A binder for this phage protein has to solve two chemical problems at once. The site offers nonpolar side chains on strands and a helix, which favor burial away from water, but it also includes loops whose polar groups need hydrogen-bond partners once water is displaced. The binder here is a nanobody of 121 residues.

Target sequence: MKIKPIASNMTELTVPNAVVLFSYETPVACESNGTYYRTEYKWSQTTTRHINKWLDGVVAEIKPQEFFNNLVGA

Starting nanobody: QVQLVESGGGLVQAGGSLRLSCAASGYTSSILIVGWFRQAPGKEREGVAAMLWRSGGTLYADSVKGRFTISRDKGKNTVYLQMDSLKPEDTATYYCAAVTLSPHAPDELHWGQGTQVTVSS

Folding the sequences together gives this model.
């Protein structure tokens, strides 16, 4: 398990099965086994910008917010 | 600024228990995640347990799951690591770490000074 601040209000948390992106306090995207996922919930324009920046053009599958919460025990 | 001070390390026989404490002070309202990390000589530092500050959600490395428990006092800025069923391979320097959100600067990872845990066979 690793924790990596990557930019203002953007932090990566590496858990055994995923790398999880936090926008502020919210898990909003992840990578697992080479596949990228993003939340279907619209938190804010800033969070959308964080997700788009982190994905850097990679196409992500859309998942409910609960999917990301469960990855980090929230 | 956030400061972290670890305590509670020591020498213990295999199968024994220790409880580590991490006292957080300063601007603790900005904490996103607190975690316990360990580093043995010649190894990379690895996270063993973490807690989401506001939700209280907990995470564990597979190597410690079921043996270690991260917890936090209500109303205090002290985080604990209860370590049970200790093994010689748990021997390491243990560090408390916190990620903080900052309204005026990039997010930062803060480290304590570390506390030694030695598990003898």
């Amino acid at each position: 398990m690793k924790i990596k601040p990557i930019a203002s209000n953007m932090t990566e948390l590496t858990v055994p099965n995923a790398v999880v992106l936090f926008s502020y306090e919210t898990p909003v995207a992840c990578e697992s086994n080479g596949t990228y996922y993003r939340t279907e919930y619209k938190w804010s324009q800033t969070t959308t910008r964080h997700i788009n920046k982190w994905l850097d053009g990679v196409v992500a599958e859309i998942k409910p917010q609960e999917f990301f919460n469960n990855l980090v025990g929230a | 600024q956030v400061q972290l001070v670890e305590s509670g390390g020591g020498l213990v026989q295999a199968g024994g228990s220790l409880r580590l404490s991490c006292a957080a002070s300063g601007y603790t309202s900005s904490i996103l995640i607190v975690g316990w990390f360990r580093q043995a000589p010649g190894k990379e530092r690895e996270g063993v347990a973490a807690m989401l500050w506001r939700s209280g959600g907990t995470l564990y490395a597979d190597s410690v799951k079921g043996r270690f428990t991260i917890s936090r006092d209500k109303g205090k800025n002290t985080v604990y690591l209860q370590m049970d069923s200790l093994k010689p391979e748990d021997t390491a320097t243990y560090y408390c770490a916190a990620v903080t959100l900052s309204p005026h600067a990039p997010d930062e990872l803060h480290w304590g000074q570390g506390t030694q845990v030695t598990v003898s066979s």

All structures and binding outcomes described here come from computational prediction, not from measurement. Residues are numbered sequentially along each chain, not by an antibody scheme.

In the starting model, binder Leu32 and Ile33 of CDR1, framework Phe37 and Val99 of CDR3 together cover target strand residues Ile3, Pro5, Thr11 and Phe22. In CDR2, Leu52 and Leu59 reach the target's helical Val72, and Arg54 forms a salt bridge with target Glu25. Each trial edits the parent sequence, meaning the best design so far.

## Trial 1: positions 33 and 54

Ile33→Trp/Arg54→Tyr, when placed in the parent sequence, shifts predicted binding unfavorably. Binder Ile33 rests against target Ile3, and the larger tryptophan also reaches Thr11 and Phe22. Tyr54 still contacts target Glu25 but has no charge for a salt bridge, and binder Leu32 loses its contacts with target Thr11 and Glu25. Either the lost charge pair or crowding in CDR1 could be responsible, and neither edit is kept.

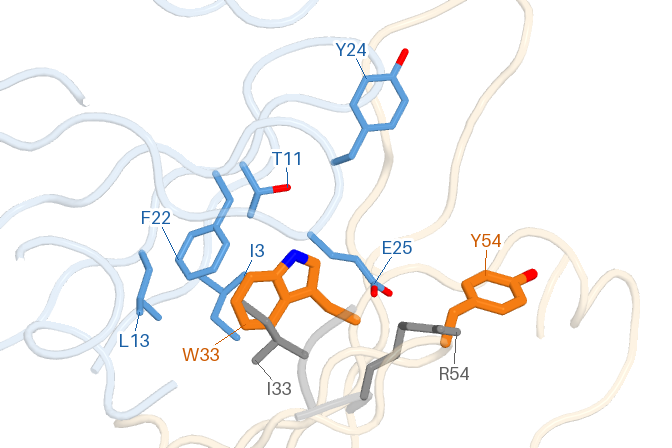
Ile33→Trp/Arg54→Tyr near target Ile3, Thr11, Phe22 and Glu25, with old side chains gray, new ones orange and target residues blue. Here and below, any dashes link polar atoms that lie close in one sampled model; a bond that most other predictions lack is treated as absent in the text.

## Trial 2: position 101

Leu101→Tyr appears to impair modelled binding severely. This CDR3 leucine lies against target loop residues Tyr24 and Glu25, whereas the tyrosine meets Asn9 instead. Elsewhere, binder Leu32, Leu52 and Val99 lose touch with target Thr11, Val72 and Pro5, respectively. The long, rigid ring may fit poorly in the leucine's place, so the starting design remains the parent sequence.

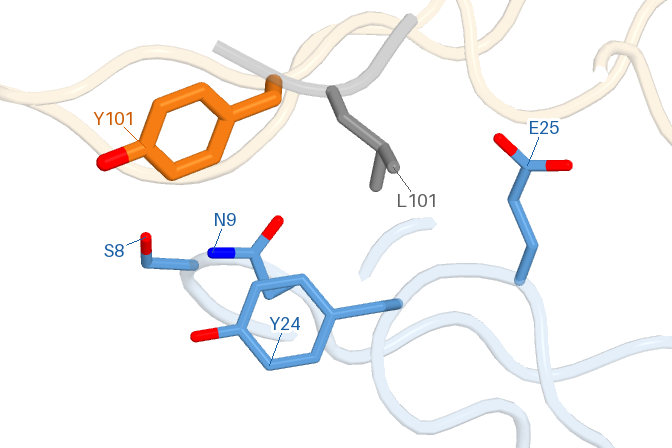
Leu101→Tyr with target Ser8, Asn9, Tyr24 and Glu25.

## Trial 3: positions 55 and 102

Introduced into this binder, Ser55→Gln/Ser102→Asn is a predicted improvement for binding. In CDR2, Ser55 only grazes target Ala74, while the longer glutamine hydrogen-bonds to the backbone of target Glu25. In CDR3, position 102 goes from brushing target Ser8 and Asn9 to making a backbone hydrogen bond with Ser8. Both edits plausibly help satisfy polar groups on the target's loops, though their effects cannot be separated. Both are carried forward.

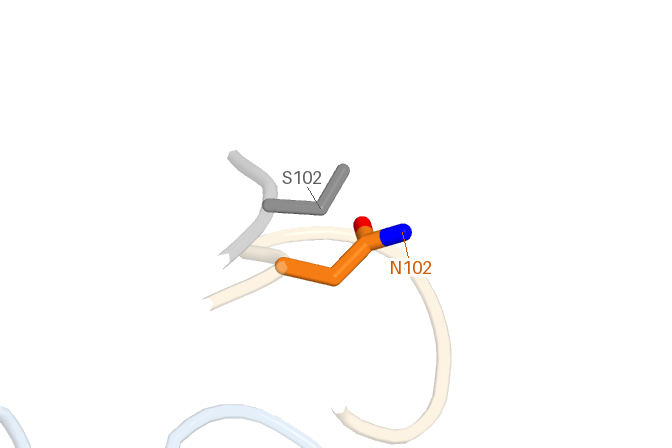
Ser102→Asn, with no target residue near enough to be drawn.

## Trial 4: position 32

The Leu32→Ala variant is expected to bind much less strongly. Binder Leu32 spans target Thr11, Phe22 and Glu25, but alanine reaches only Glu25. Some CDR3 contacts with target Ala7 and Ser8 also disappear. A lone methyl group probably leaves too much space over the strands, and leucine is retained.

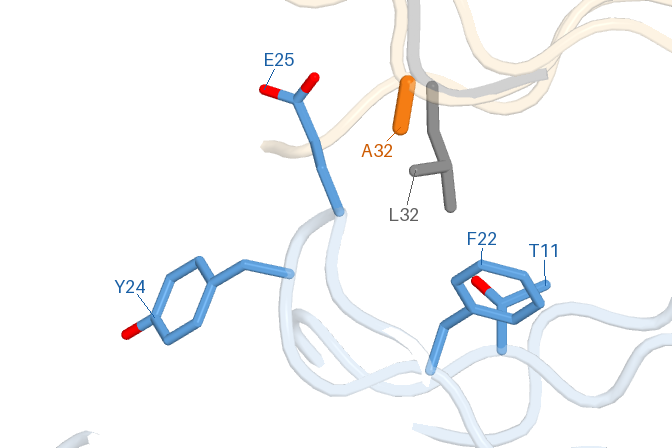
Leu32→Ala with target Thr11, Phe22, Tyr24 and Glu25.

## Trial 5: positions 103 and 107

The Pro103→Ser/Asp107→Tyr variant is predicted to leave this binder better able to bind the target. In CDR3, Asp107 hydrogen-bonds to target Thr11 and to the backbone of Ala7, Asn9 and Met10. Tyrosine exchanges these bonds for packing along target Pro5 through Ser8. Binder position 103 keeps its backbone hydrogen bond to Ser8.

Removing a charge that is costly to strip of water may help, as may freeing the loop from proline's constraint. The gain comes even though binder Leu32 moves off target Thr11 and Phe22 onto Tyr24, so those particular contacts are not indispensable. Both edits enter the parent sequence.

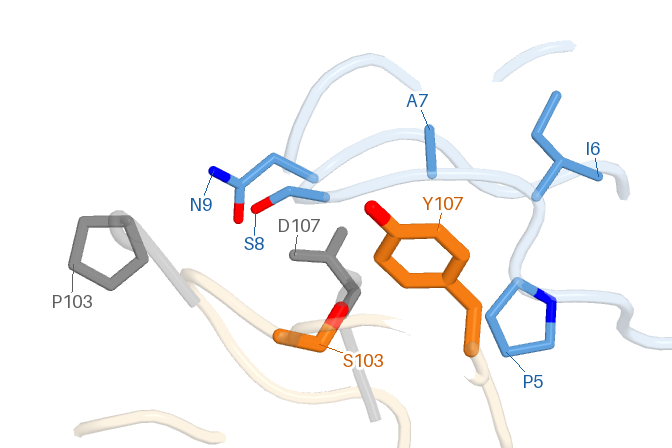
Pro103→Ser/Asp107→Tyr with target Pro5 through Asn9, the old binder laid onto the new pose.

## Trial 6: position 58

Thr58→His, when placed in the parent sequence, leaves computed binding about where it was. Both side chains at this CDR2 position only skim target Val72 and Gly73, so the imidazole ring apparently finds little to engage. Threonine stays.

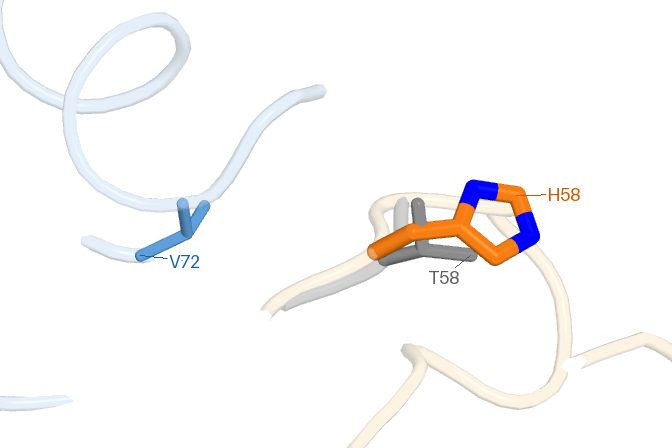
Thr58→His beside target Val72.

## Trial 7: position 58 again

Thr58→Leu appears to have no real effect on predicted binding. Leucine is just as peripheral to target Val72 and Gly73, and it is not adopted. Added nonpolar surface generally helps only where the partner can bury it.

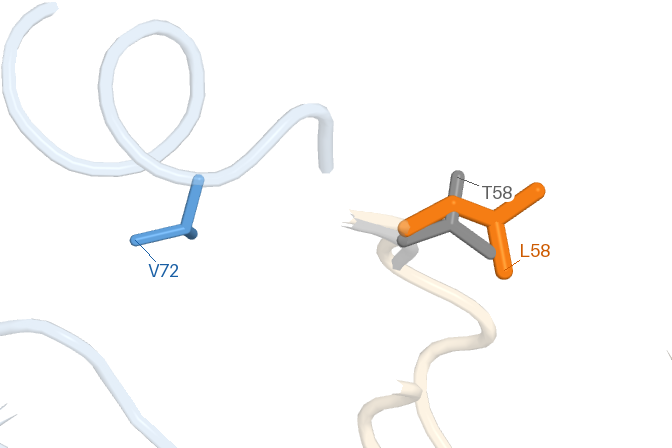
Thr58→Leu beside target Val72.

## Trial 8: position 35

Introduced into this binder, Gly35→Lys is a large setback for predicted binding. Gly35, at the end of CDR1, makes marginal contact with target Ile3. The variant cannot be placed reliably on the target, so its contacts are unknown. A long, charged side chain probably lacks both room and a partner beside that isoleucine. Glycine is kept.

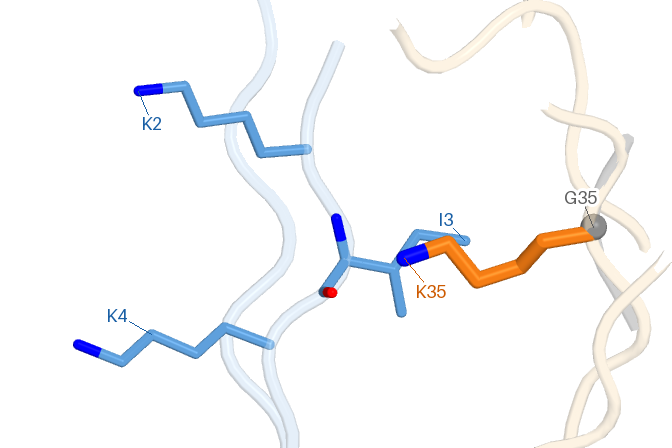
Gly35→Lys with target Lys2, Ile3 and Lys4, the variant laid onto the earlier design's pose.

## Trial 9: positions 33 and 101

The Ile33→Met/Leu101→Trp variant probably binds far less strongly, according to the prediction. In the parent sequence, Ile33 contacts target Thr11 and Phe22, and Leu101 contacts target Tyr24. The variant has no dependable binding geometry and is dropped. Together with trial 2, this suggests that large rings suit position 101 poorly, although the flexible methionine may also contribute.

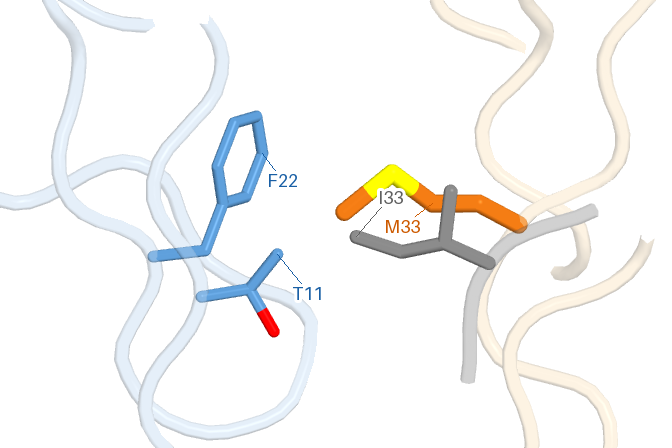
Ile33→Met with target Thr11 and Phe22.

## Trial 10: positions 50 and 107

The Ala50→Lys/Tyr107→Leu variant is expected to leave this binder far less able to bind. Ala50 of CDR2 sits against target Met1, and binder Tyr107 lies along target Pro5 through Ser8. The modelled complex becomes too uncertain to show what replaces those contacts. Putting lysine into a small nonpolar contact is a plausible cause, but the edits are not tested apart. Neither is kept.

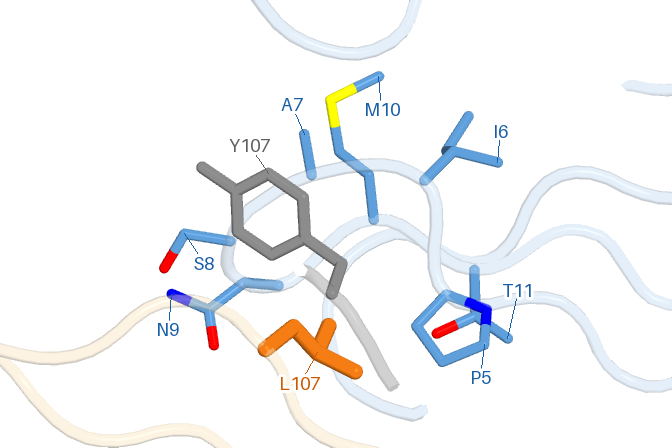
Tyr107→Leu with target Pro5 through Thr11, the variant laid onto the earlier design's pose.

## Trial 11: positions 58 and 109

Thr58→Leu/Leu109→Phe, when placed in the parent sequence, shifts predicted binding sharply for the worse. Leu109 of CDR3 rests on target Pro5, and no trustworthy arrangement emerges for the variant. Because Thr58→Leu alone is neutral in the same parent sequence, the phenylalanine is the likely cause, perhaps through its greater bulk. The pair is discarded.

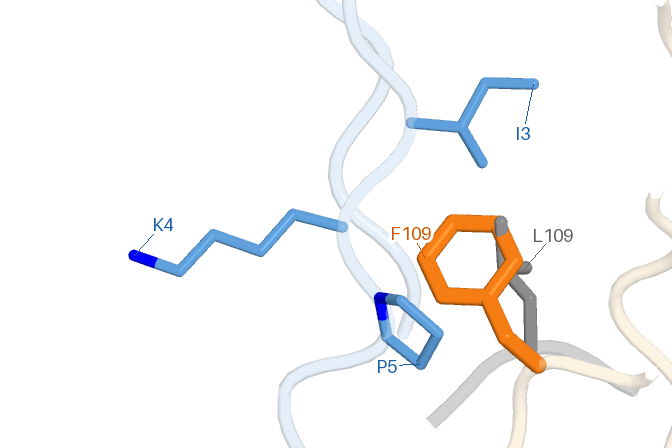
Leu109→Phe with target Ile3, Lys4 and Pro5.

## Trial 12: position 107

Tyr107→Gly appears to improve computed binding. Glycine gives up the ring's packing along target Pro5 through Ser8, retaining only faint contact with Pro5 and Ala7. However, binder Leu32 returns to target Thr11 and Phe22, and binder Ile33 regains target Ile3, although backbone hydrogen bonds to target Met1 and Glu25 are lost. A smaller, more flexible residue in CDR3 may let CDR1 settle onto the strands. Gly107 is carried forward.

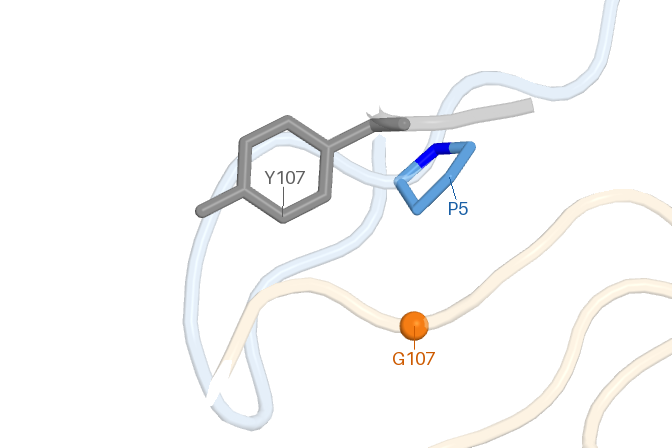
Tyr107→Gly with target Pro5, the old binder laid onto the new pose.

## Trial 13: position 59

Introduced into this binder, Leu59→Glu is a major setback for modelled binding. Leu59 of CDR2 covers target Val15 and Val72, while the glutamate variant finds no reliable placement. These valines cannot compensate a carboxylate for lost water, which probably explains the result. Leucine stays.

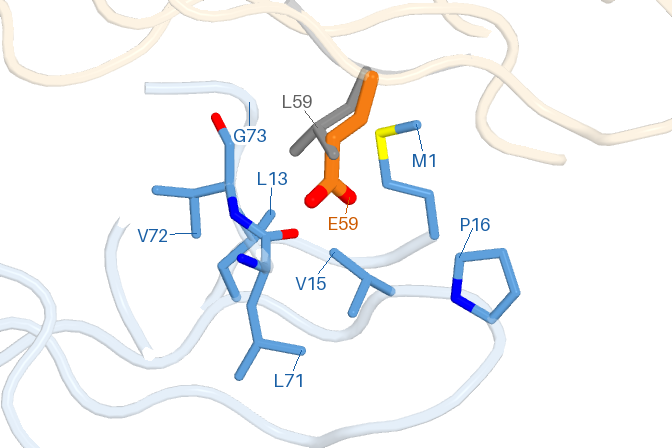
Leu59→Glu with target Met1, Leu13, Val15 and Val72, the variant laid onto the earlier design's pose.

## Trial 14: position 105

The Ala105→Arg variant is predicted to bind about as strongly as the parent sequence. This CDR3 alanine lies at the fringe of target Ala7, Ser8 and Asn9, and arginine likewise only brushes Ala7 and Ser8. Its charge can presumably remain in water. The edit is not taken up.

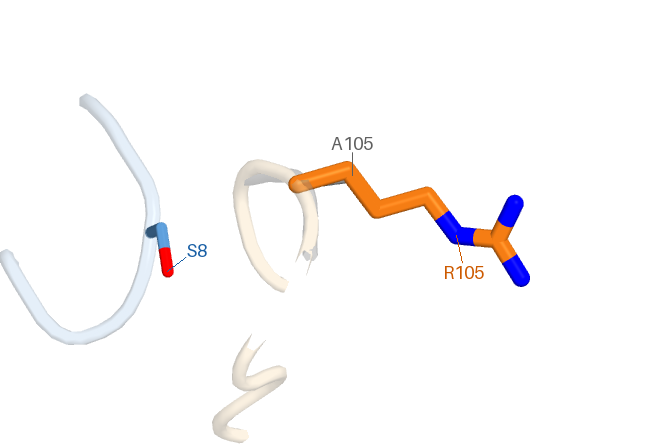
Ala105→Arg beside target Ser8.

## Trial 15: positions 59 and 109

The Leu59→Ile/Leu109→Pro variant is computed to leave this binder much less able to bind. Ile59 keeps target Val15 and Val72 and adds Met1 and Leu13, while binder position 109 has scant contact with target Ile3 and Pro5 before and after. Meanwhile, binder Asn102 and Ser103 lose their backbone hydrogen bonds to target Ser8. Proline may distort CDR3 by restricting its backbone, though the isoleucine cannot be ruled out. Neither edit is retained.

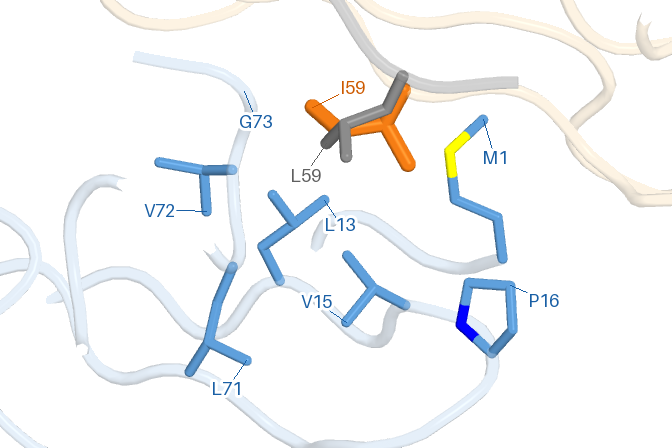
Leu59→Ile with target Met1, Leu13, Val15 and Val72.

## Trial 16: position 57

Gly57→Asp, when placed in the parent sequence, leaves predicted binding essentially unchanged. This CDR2 glycine hardly meets target Val72, Gly73 and Ala74, whereas aspartate lies against Gly73 and Ala74. Contact with the end of the target chain evidently adds little, and glycine remains.

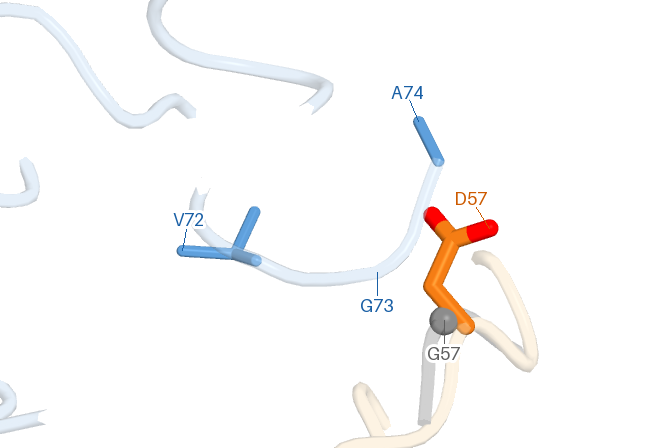
Gly57→Asp with target Val72, Gly73 and Ala74.

## What this target wants from a binder

The best design overall comes from trial 12 and carries Ser55→Gln/Ser102→Asn/Pro103→Ser/Asp107→Gly relative to the start. Its predicted binding is far better than the starting nanobody's, and its interface is modelled with confidence.

Final nanobody: QVQLVESGGGLVQAGGSLRLSCAASGYTSSILIVGWFRQAPGKEREGVAAMLWRQGGTLYADSVKGRFTISRDKGKNTVYLQMDSLKPEDTATYYCAAVTLNSHAPGELHWGQGTQVTVSS

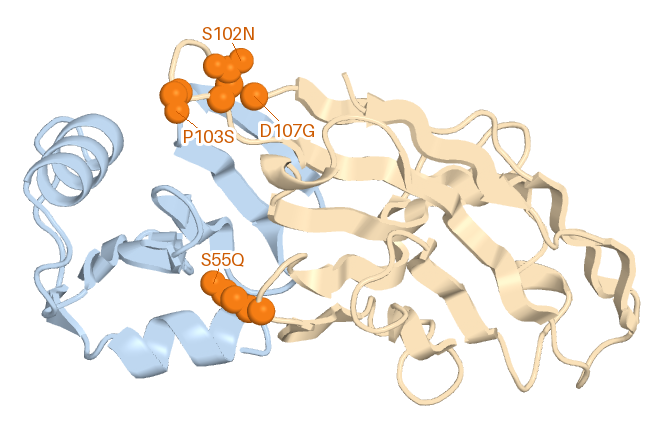
The whole final complex, with the target pale blue, the binder pale orange and side chains that differ from the start as orange spheres.

The predictions favor a nonpolar core of mostly aliphatic side chains. Binder Leu32, Ile33, Phe37 and Val99 cover the target's strands, Ala50 meets target Met1, Leu52 and Leu59 link the strands to target Val72, and Leu101 rests on target Tyr24.

Around that core, they favor polar partners for the target's loops. Binder Arg54 pairs with the charge of target Glu25 and Gln55 with its backbone, while binder Asn102 and Ser103 make backbone hydrogen bonds to the loop at target Ser8 and Asn9. At binder position 107, glycine is preferred to tyrosine despite touching less of the target. Positions 57, 58 and 105 tolerate the single edits tried, without gain.

The predictions argue against shortening binder Leu32, placing lysine at 35 or glutamate at 59, and putting a large ring at 101. Evidence from paired edits also discourages replacing Leu109 and, less certainly, changing Ile33 or placing lysine at 50. Overall, they favor edits that let the rest of the interface sit well over edits that merely add local contact.